Editing a minibinder against a Thermoprotei peroxiredoxin

The target is a peroxiredoxin from Thermoprotei, possibly a single domain of it, and the binder is an 83-residue helical protein. All structures and binding outcomes here come from computer prediction rather than measurement.

Target sequence: MSEGKRKLGIVFASGASNRICCLIIYGATALAMGYDVRVHLVNEGLVAFKKDVLPKLSTDDIDLTTFPQYFKPYVETYLKNLKESISSGKVKDWYSWIKELKDLYRDSFKIYACPLAAQFYNIKKEDLADVVDDIKGAEAFLDEVYGGPILYIG

Starting design: SNLLAGKTDEELEDLIRAAVEAVEEWEKNGMTLEELEERIAELAKKAGLTDEIDQRKFALIIRLFFGPMIEGDKERVLAALRQ

Predicted complex (target, then binder):
């Protein structure tokens, strides 16, 4: 318990705004509890962290095509309530919240982009939001979270 | 975290009670999130946390563990989904 810092890995594979919420809540909670947190952005999760995408995911309408038809009106309700909470000053937008965590927790909180996903999506480091620390593969991610839990958010 | 190190039980209890009261006021729409964070950070400063980063971390921790924002927002979303 006192010998090493606890670690949380998050493999983030989704571009959905209501999944970014889960990334933020589990990441922030783990950081507050004294963990090191590492995020690996894969697939649509990498696309979600582009400069021109991430700030809009909690403030703009989003494409619901990845949700089953039955859930689309519920997701619309979620997003409406989220936007109202942001505009009234009750909740931060997702980008601002992630930026705050980065500023407060610095080396304890690192976000890496999967190099294979970056290659296939033709995404370069400069295309990514400033909260993304580096492009690092799965081996580096696994080494940095060794011995801790890993959450998959798809 | 190190933020709570060095406080007596009484000092910690007083600080947390004051911060929770601020969270309760925020829950009832008596202030914005920014106002809540500033108030809790100032409470921490008066209680001896002199580093601004530590003050902001304390405010985040209080909001996460004692605030309804995460729990309250989840419950509202879930209630809407159960209509």
């Amino acid at each position: 318990m006192s010998e090493g810092k606890r670690k949380l890995g998050i493999v983030f594979a989704s571009g959905a705004s209501n999944r970014i919420c889960c990334l933020i809540i589990y990441g922030a909670t783990a950081l507050a509890m004294g963990y090191d947190v590492r995020v690996h952005l894969v697939n649509e999760g990498l696309v979600a962290f582009k400069k021109d995408v991430l700030p809009k995911l909690s403030t703009d309408d989003i494409d619901l095509t990845t949700f089953p038809q039955y859930f689309k009106p519920y997701v619309e309700t979620y997003l409406k309530n989220l936007k109202e909470s942001i505009s009234s000053g009750k909740v931060k937008d997702w980008y601002s919240w992630i930026k705050e965590l980065k500023d407060l927790y610095r080396d304890s909180f690192k976000i890496y982009a999967c190099p294979l996903a970056a290659q296939f999506y033709n995404i370069k480091k400069e295309d990514l939001a400033d909260v993304v620390d580096d492009i690092k593969g799965a081996e580096a991610f696994l080494d940095e979270v060794y011995g801790g839990p890993i959450l998959y958010i798809g | 975290s190190n933020l709570l190190a060095g406080k007596t039980d009484e000092e910690l209890e007083d600080l947390i009670r004051a911060a929770v009261e601020a969270v309760e006021e925020w829950e009832k729409n008596g202030m914005t999130l920014e106002e809540l964070e500033e108030r809790i950070a100032e409470l921490a400063k008066k209680a001896g946390l002199t580093d601004e980063i530590d003050q902001r971390k304390f405010a985040l921790i209080i909001r996460l563990f004692f605030g309804p924002m995460i729990e309250g927002d989840k419950e509202r979303v879930l209630a809407a989904l159960r209509q």

The starting design meets the target in two areas. Binder W26, N29, M31 and L33 hydrogen bond to a target loop spanning G89 to K92, and binder E37 forms a salt bridge with target K92. The binder's third helix lies against the target's helices: I53, R56, K57 and L60 gather around target L104 and Y105, while I61, L64 and F65 cover target A28, T29, A32 and M33. Binder R63 pairs with target E100, and just past that helix M69 and I70 reach target W97 and I25, respectively. Each round edits the running best, initially this design, and is compared with it.

Round 1. As for L33V and M69Y, the binder ends up with better predicted binding. V33 keeps the leucine's backbone hydrogen bond to target G89 and its contacts with K90, V91 and K92. Y69 touches target I25 as well as W97, so its broad ring may cover this hydrophobic patch better than methionine, though neither edit is tested alone. Elsewhere, binder T32 gains contact with target G89, while I61 and F65 lose hold of target A32 and T29, respectively. Both edits are carried forward.

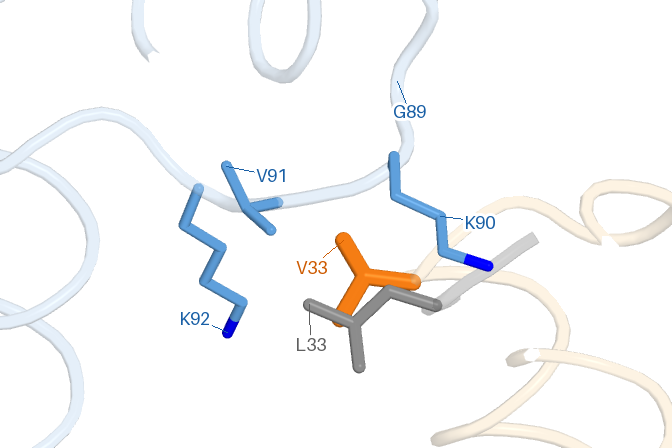
L33V beside target G89, K90, V91 and K92, with the old side chain gray, the new one orange and target residues blue. In every panel, a dashed line is a polar contact in that particular model; the text follows the consensus of the predictions, so the two can differ.

Round 2. Following L60A, predicted binding is essentially unaltered. The leucine rests against target L104 and Y105, whereas alanine only grazes L104, and binder I53 and V33 also lose some contact. The leucine's full bulk therefore seems dispensable. The running best stands.

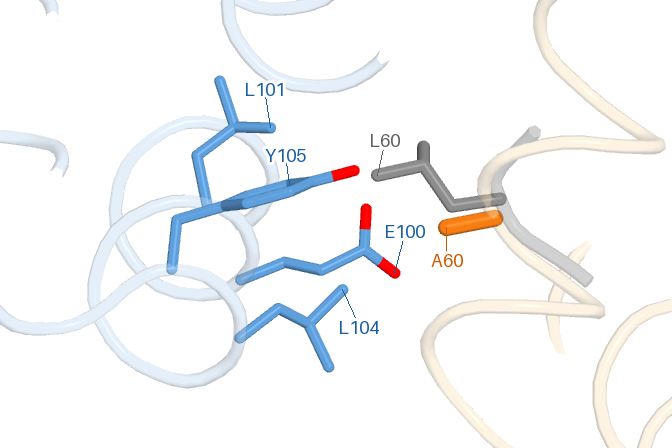
L60A with target E100, L101, L104 and Y105.

Round 3. The L49A variant is expected to keep about the affinity of the running best. Neither side chain at this loop position has a lasting contact with the target, which fits the outcome. The edit is not kept.

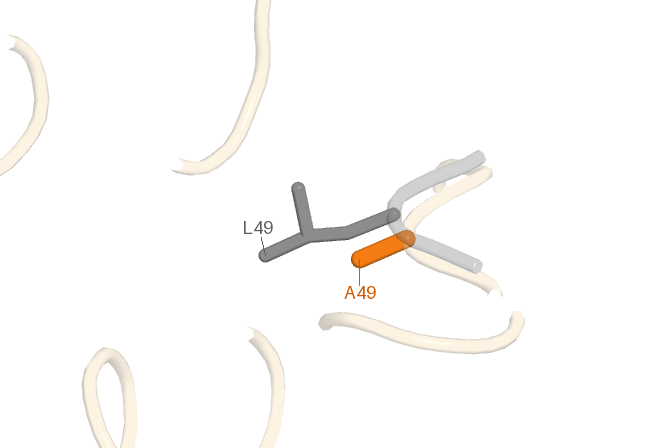
L49A, with no target residue close enough to draw.

Round 4. The binder is changed by I40L and G67D. What follows for predicted binding is no net effect. Both positions are off the interface. Binder F65 regains target T29 while Y69 loses target I25 and W97, so the tyrosine's contacts can apparently lapse at little overall cost. Neither edit is kept.

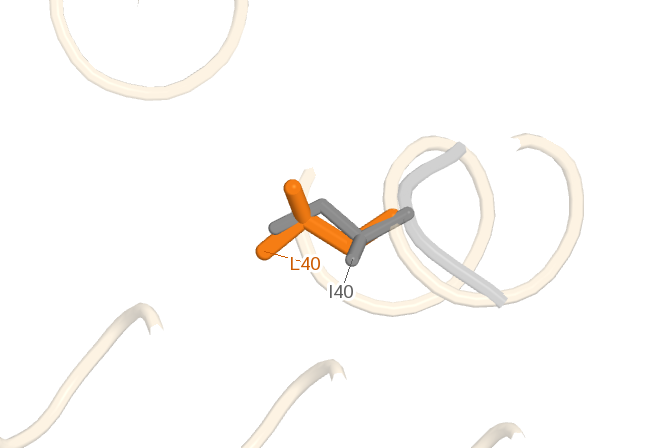
I40L, with no target residue in range.

Round 5. Introducing E13D and P68D is predicted to leave binding largely intact. Neither position engages the target before or after, and binder V33's lost contact with target V91 appears to matter little. The running best is unchanged.

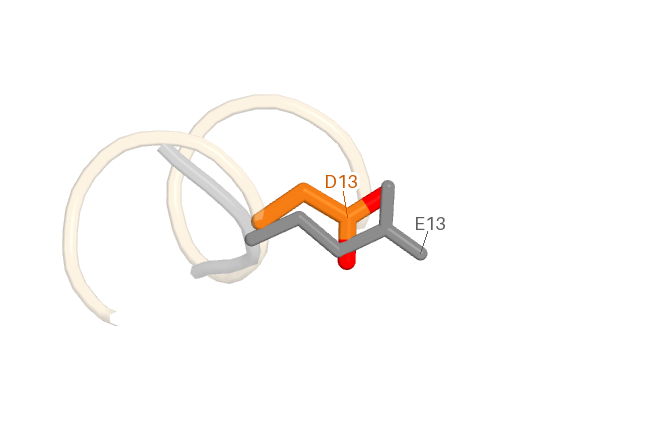
E13D, with no target residue near enough to show.

Round 6. Mutant K57T and L60E shows greatly diminished binding in the model, which can no longer place it reliably. Both original side chains lie against target L104 and Y105. Since alanine is tolerated at 60, lost leucine bulk is an unlikely explanation. Placing a carboxylate on a hydrophobic patch near target E100 may be costly, as may removing the lysine's long aliphatic stem. Both edits are dropped.

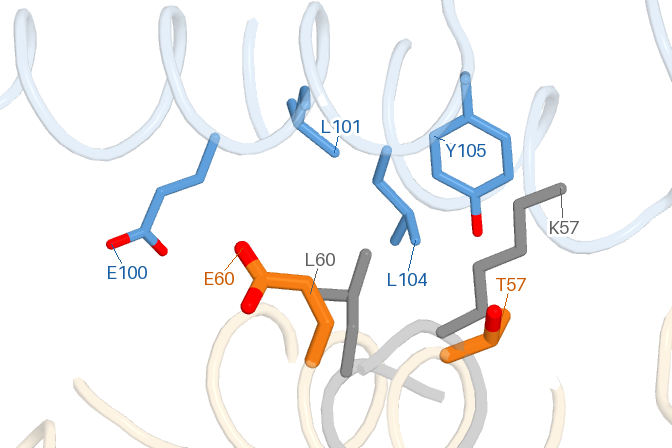
L60E and K57T with target E100, L101, L104 and Y105.

Round 7. As for T32R and I70F, the binder ends up with about the same predicted binding. R32 touches target G89 as threonine does, and F70 touches target T29 as isoleucine does in the running best. Both sites seem to have room for larger side chains, with no evident joint benefit. Neither edit is kept.

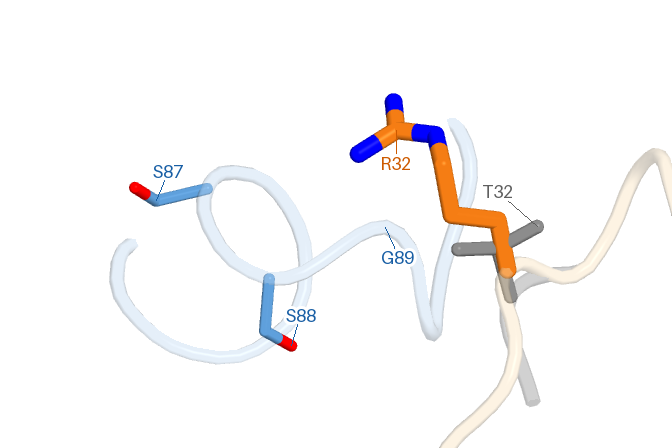
T32R beside target S87, S88 and G89.

Round 8. Following E27L, K57W and R63E, predicted binding is sharply reduced, and the binder's placement becomes uncertain. In the running best, E27 only brushes target K90, K57 lies along target L104 and Y105, and R63 contacts target W97 and pairs with E100. Glutamate at 63 would turn that attraction into repulsion, and tryptophan may be too bulky at 57, but their effects cannot be separated. All three edits are dropped.

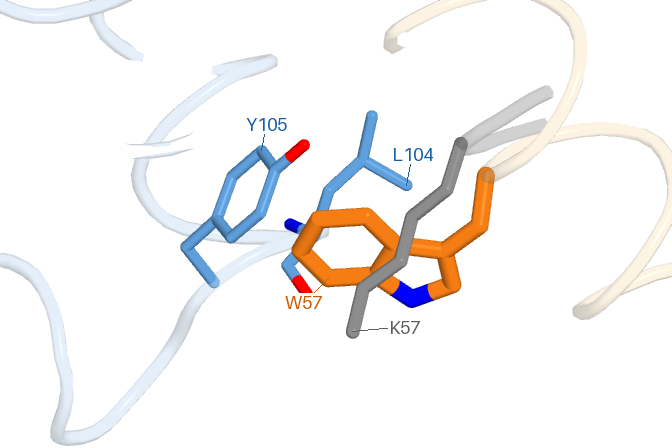
K57W, laid onto the earlier design's pose, with target L104 and Y105.

Round 9. The variant with V33R and R63I is expected to lose affinity. R33 keeps the backbone hydrogen bond to target G89 but loses contact with K90 and V91, and it brings a positive charge against target K92. I63 gives up the arginine's contact with target W97 and its salt bridge to E100. Either edit could account for the decline, and neither is kept.

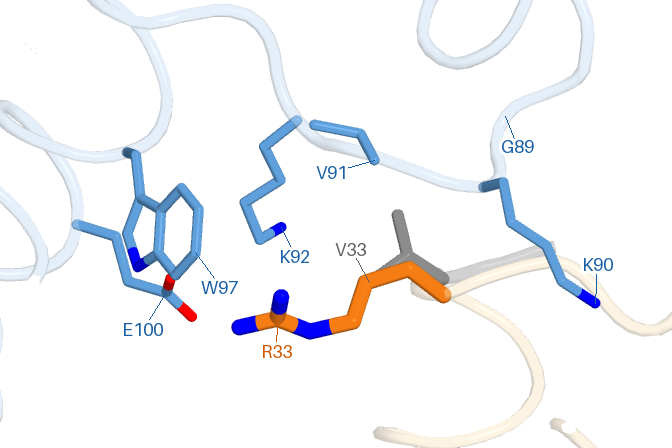
V33R with target G89 to K92, W97 and E100.

Round 10. The binder is changed by E38A, R39K and I70L. What follows for predicted binding is enhancement. Positions 38 and 39 in the second helix stay clear of the target, and L70 meets target T29 just as isoleucine does. The contacts do not explain the gain. All three edits join the running best.

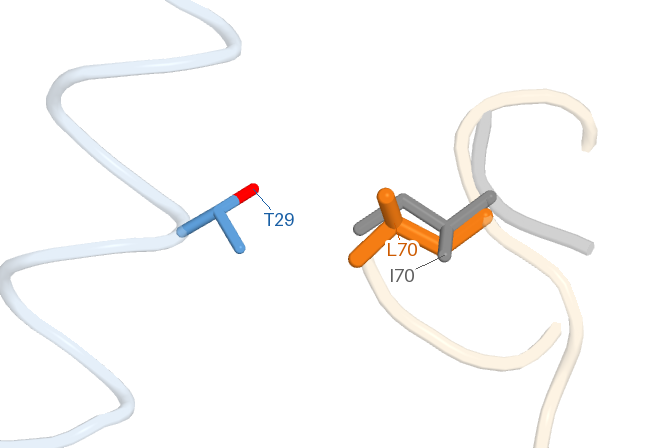
I70L beside target T29.

Round 11. Introducing I61N is predicted to lower binding greatly. The isoleucine only lightly touches target A32 and Y105. Asparagine makes a hydrogen bond to Y105, while binder L70 loses target T29. One hydrogen bond may not repay the cost of stripping water from an amide in nonpolar surroundings, or the isoleucine may support the binder's own fold. The edit is dropped.

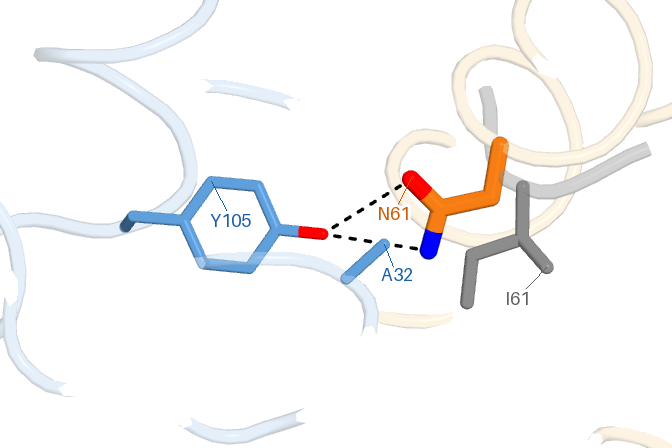
I61N with target A32 and Y105.

Round 12. Mutant L60Y and A80V shows diminished binding in the model. Where leucine touches target L104, tyrosine also reaches A28, E100 and L101 and hydrogen bonds to W97. V80 meets target M33, whereas alanine just skims A32. Binder Q83 gains a hydrogen bond to the backbone of target A32, but I53 loses target L104. More contact need not mean a better fit: the larger side chains may wedge the surfaces apart. Neither edit is kept.

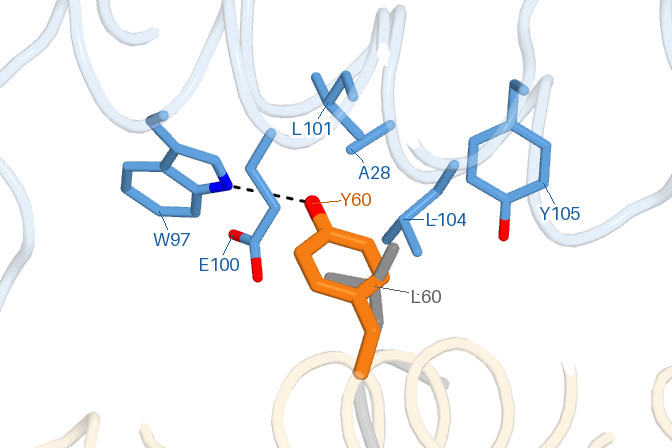
L60Y among target A28, W97, E100, L101, L104 and Y105.

Round 13. As for M31L, R63S and Y69R, the binder ends up with far worse predicted binding. Position 31 remains in slight contact with target K90. S63 loses the salt bridge to target E100, and R69 loses the tyrosine's contacts with target I25 and W97. Removing both the charge pair and the aromatic ring is a plausible cause, though the share of each is unknown. All three edits are dropped.

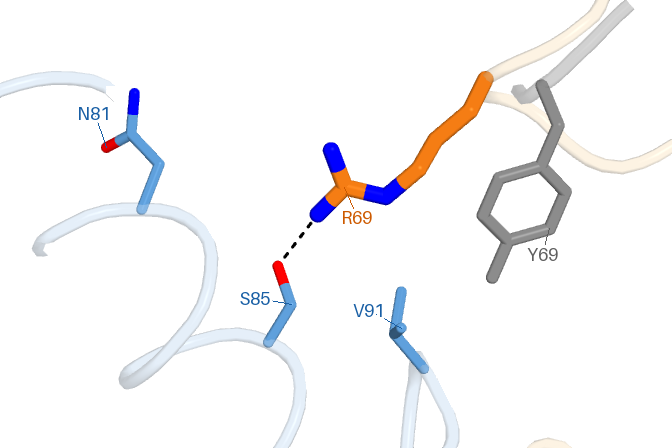
Y69R, with the old binder laid onto the new pose, and target N81, S85 and V91.

Round 14. Following A80P, predicted binding is reduced. Proline presses against target M33, where alanine only skims A32. It also lacks the amide hydrogen that a helix needs and may distort the binder's fourth helix. Valine reaches the same methionine in round 12, so crowding is another possibility. Alanine stays.

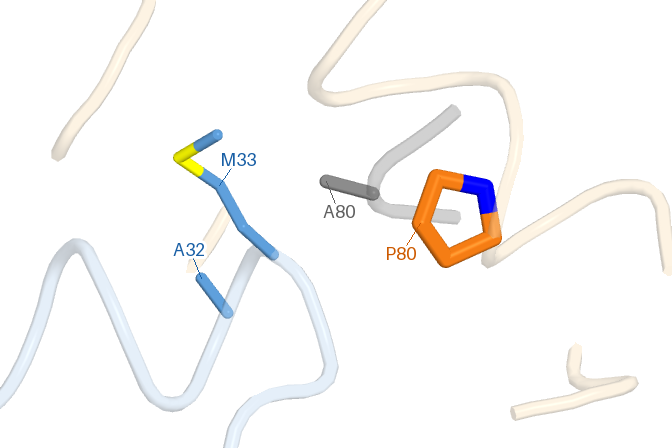
A80P beside target A32 and M33.

Round 15. The variant with E24R and E71N is expected to gain affinity. Neither position contacts the target before or after. Binder R63 even loses its salt bridge to target E100, and Y69 loses target I25 and W97, so the contacts do not account for the gain. The binder becomes less negative, which might help indirectly. Both edits are carried forward.

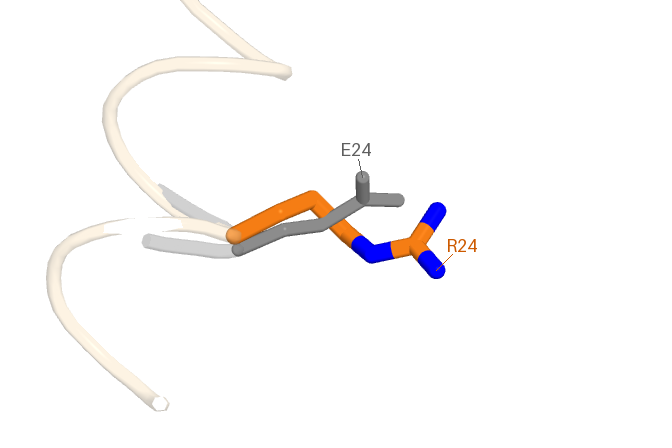
E24R, with no target residue close enough to draw.

Round 16. The binder is changed by I16L. What follows for predicted binding is enhancement. This first-helix position is away from the target, yet R63 recovers its salt bridge to target E100 and Y69 returns to target I25 and W97, while F65 loses target T29 and A32. Leucine favors helices more than isoleucine does and may subtly reposition the binding face. The edit is carried forward.

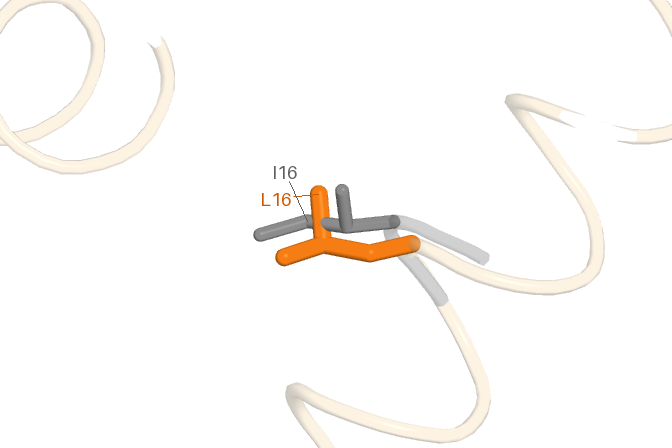
I16L, with no target residue in range.

Round 17. Introducing R56I is predicted to lower binding. Isoleucine still touches target L104, but binder I53 loses that residue and K57 loses target Y105. The branched side chain may unsettle its neighbors, and it removes a positive charge near target E100 and D103. The edit is dropped.

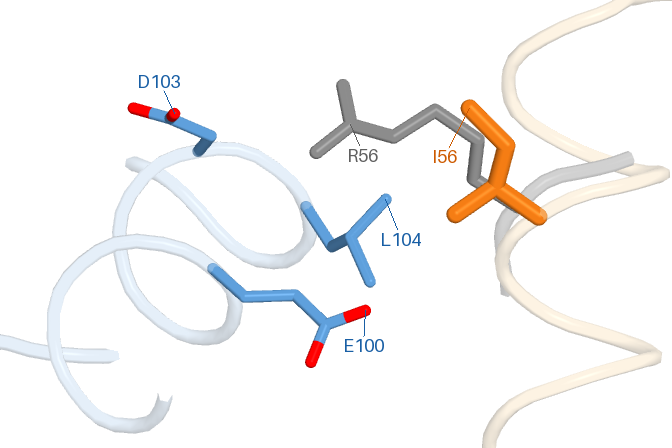
R56I with target E100, D103 and L104.

The best design overall comes from round 16 and carries I16L, E24R, L33V, E38A, R39K, M69Y, I70L and E71N. Its predicted binding is far better than that of the starting design, and its interface is modelled with confidence.

Final design: SNLLAGKTDEELEDLLRAAVEAVREWEKNGMTVEELEAKIAELAKKAGLTDEIDQRKFALIIRLFFGPYLNGDKERVLAALRQ

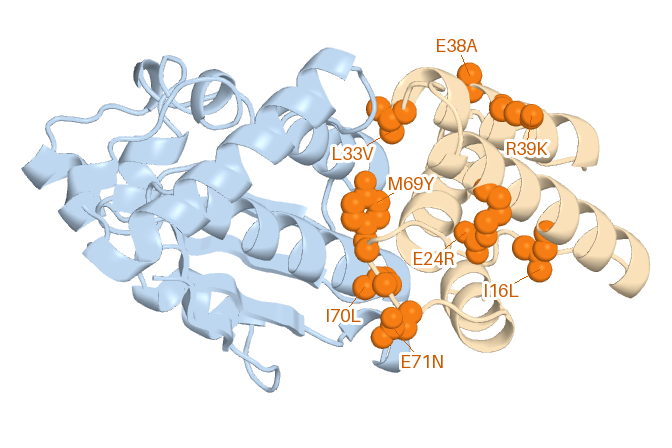
The final complex, with the target pale blue, the binder pale orange and side chains that differ from the start as orange spheres.

Against this target, the predictions favor a binder that holds both the loop and the neighboring helices. At the loop, binder W26, N29 and a compact hydrophobic residue at 33 supply hydrogen bonds involving backbone at target K90 and G89, while acidic E37 pairs with target K92. Around target L104 and Y105, they favor I53, the long basic side chains of R56 and K57, and a small or medium nonpolar residue at 60. Position 61 does best staying hydrophobic, and L64 covers target A28. Tyrosine at 69 suits target I25 and W97, and several hydrophobic residues at 70 fit against T29. Arginine at 63 suits target E100: every variant replacing it fares worse, although each carries other edits and the salt bridge itself can lapse.

The predictions disfavor asparagine at 61, isoleucine at 56 and proline at 80. Less certainly, since these edits come in combinations, they disfavor acids at 60 and 63, arginine at 33 and 69, threonine or tryptophan at 57, and extra bulk at 60 and 80. They also reward some edits away from the interface, such as leucine at 16, so the scaffold behind the binding face deserves attention too.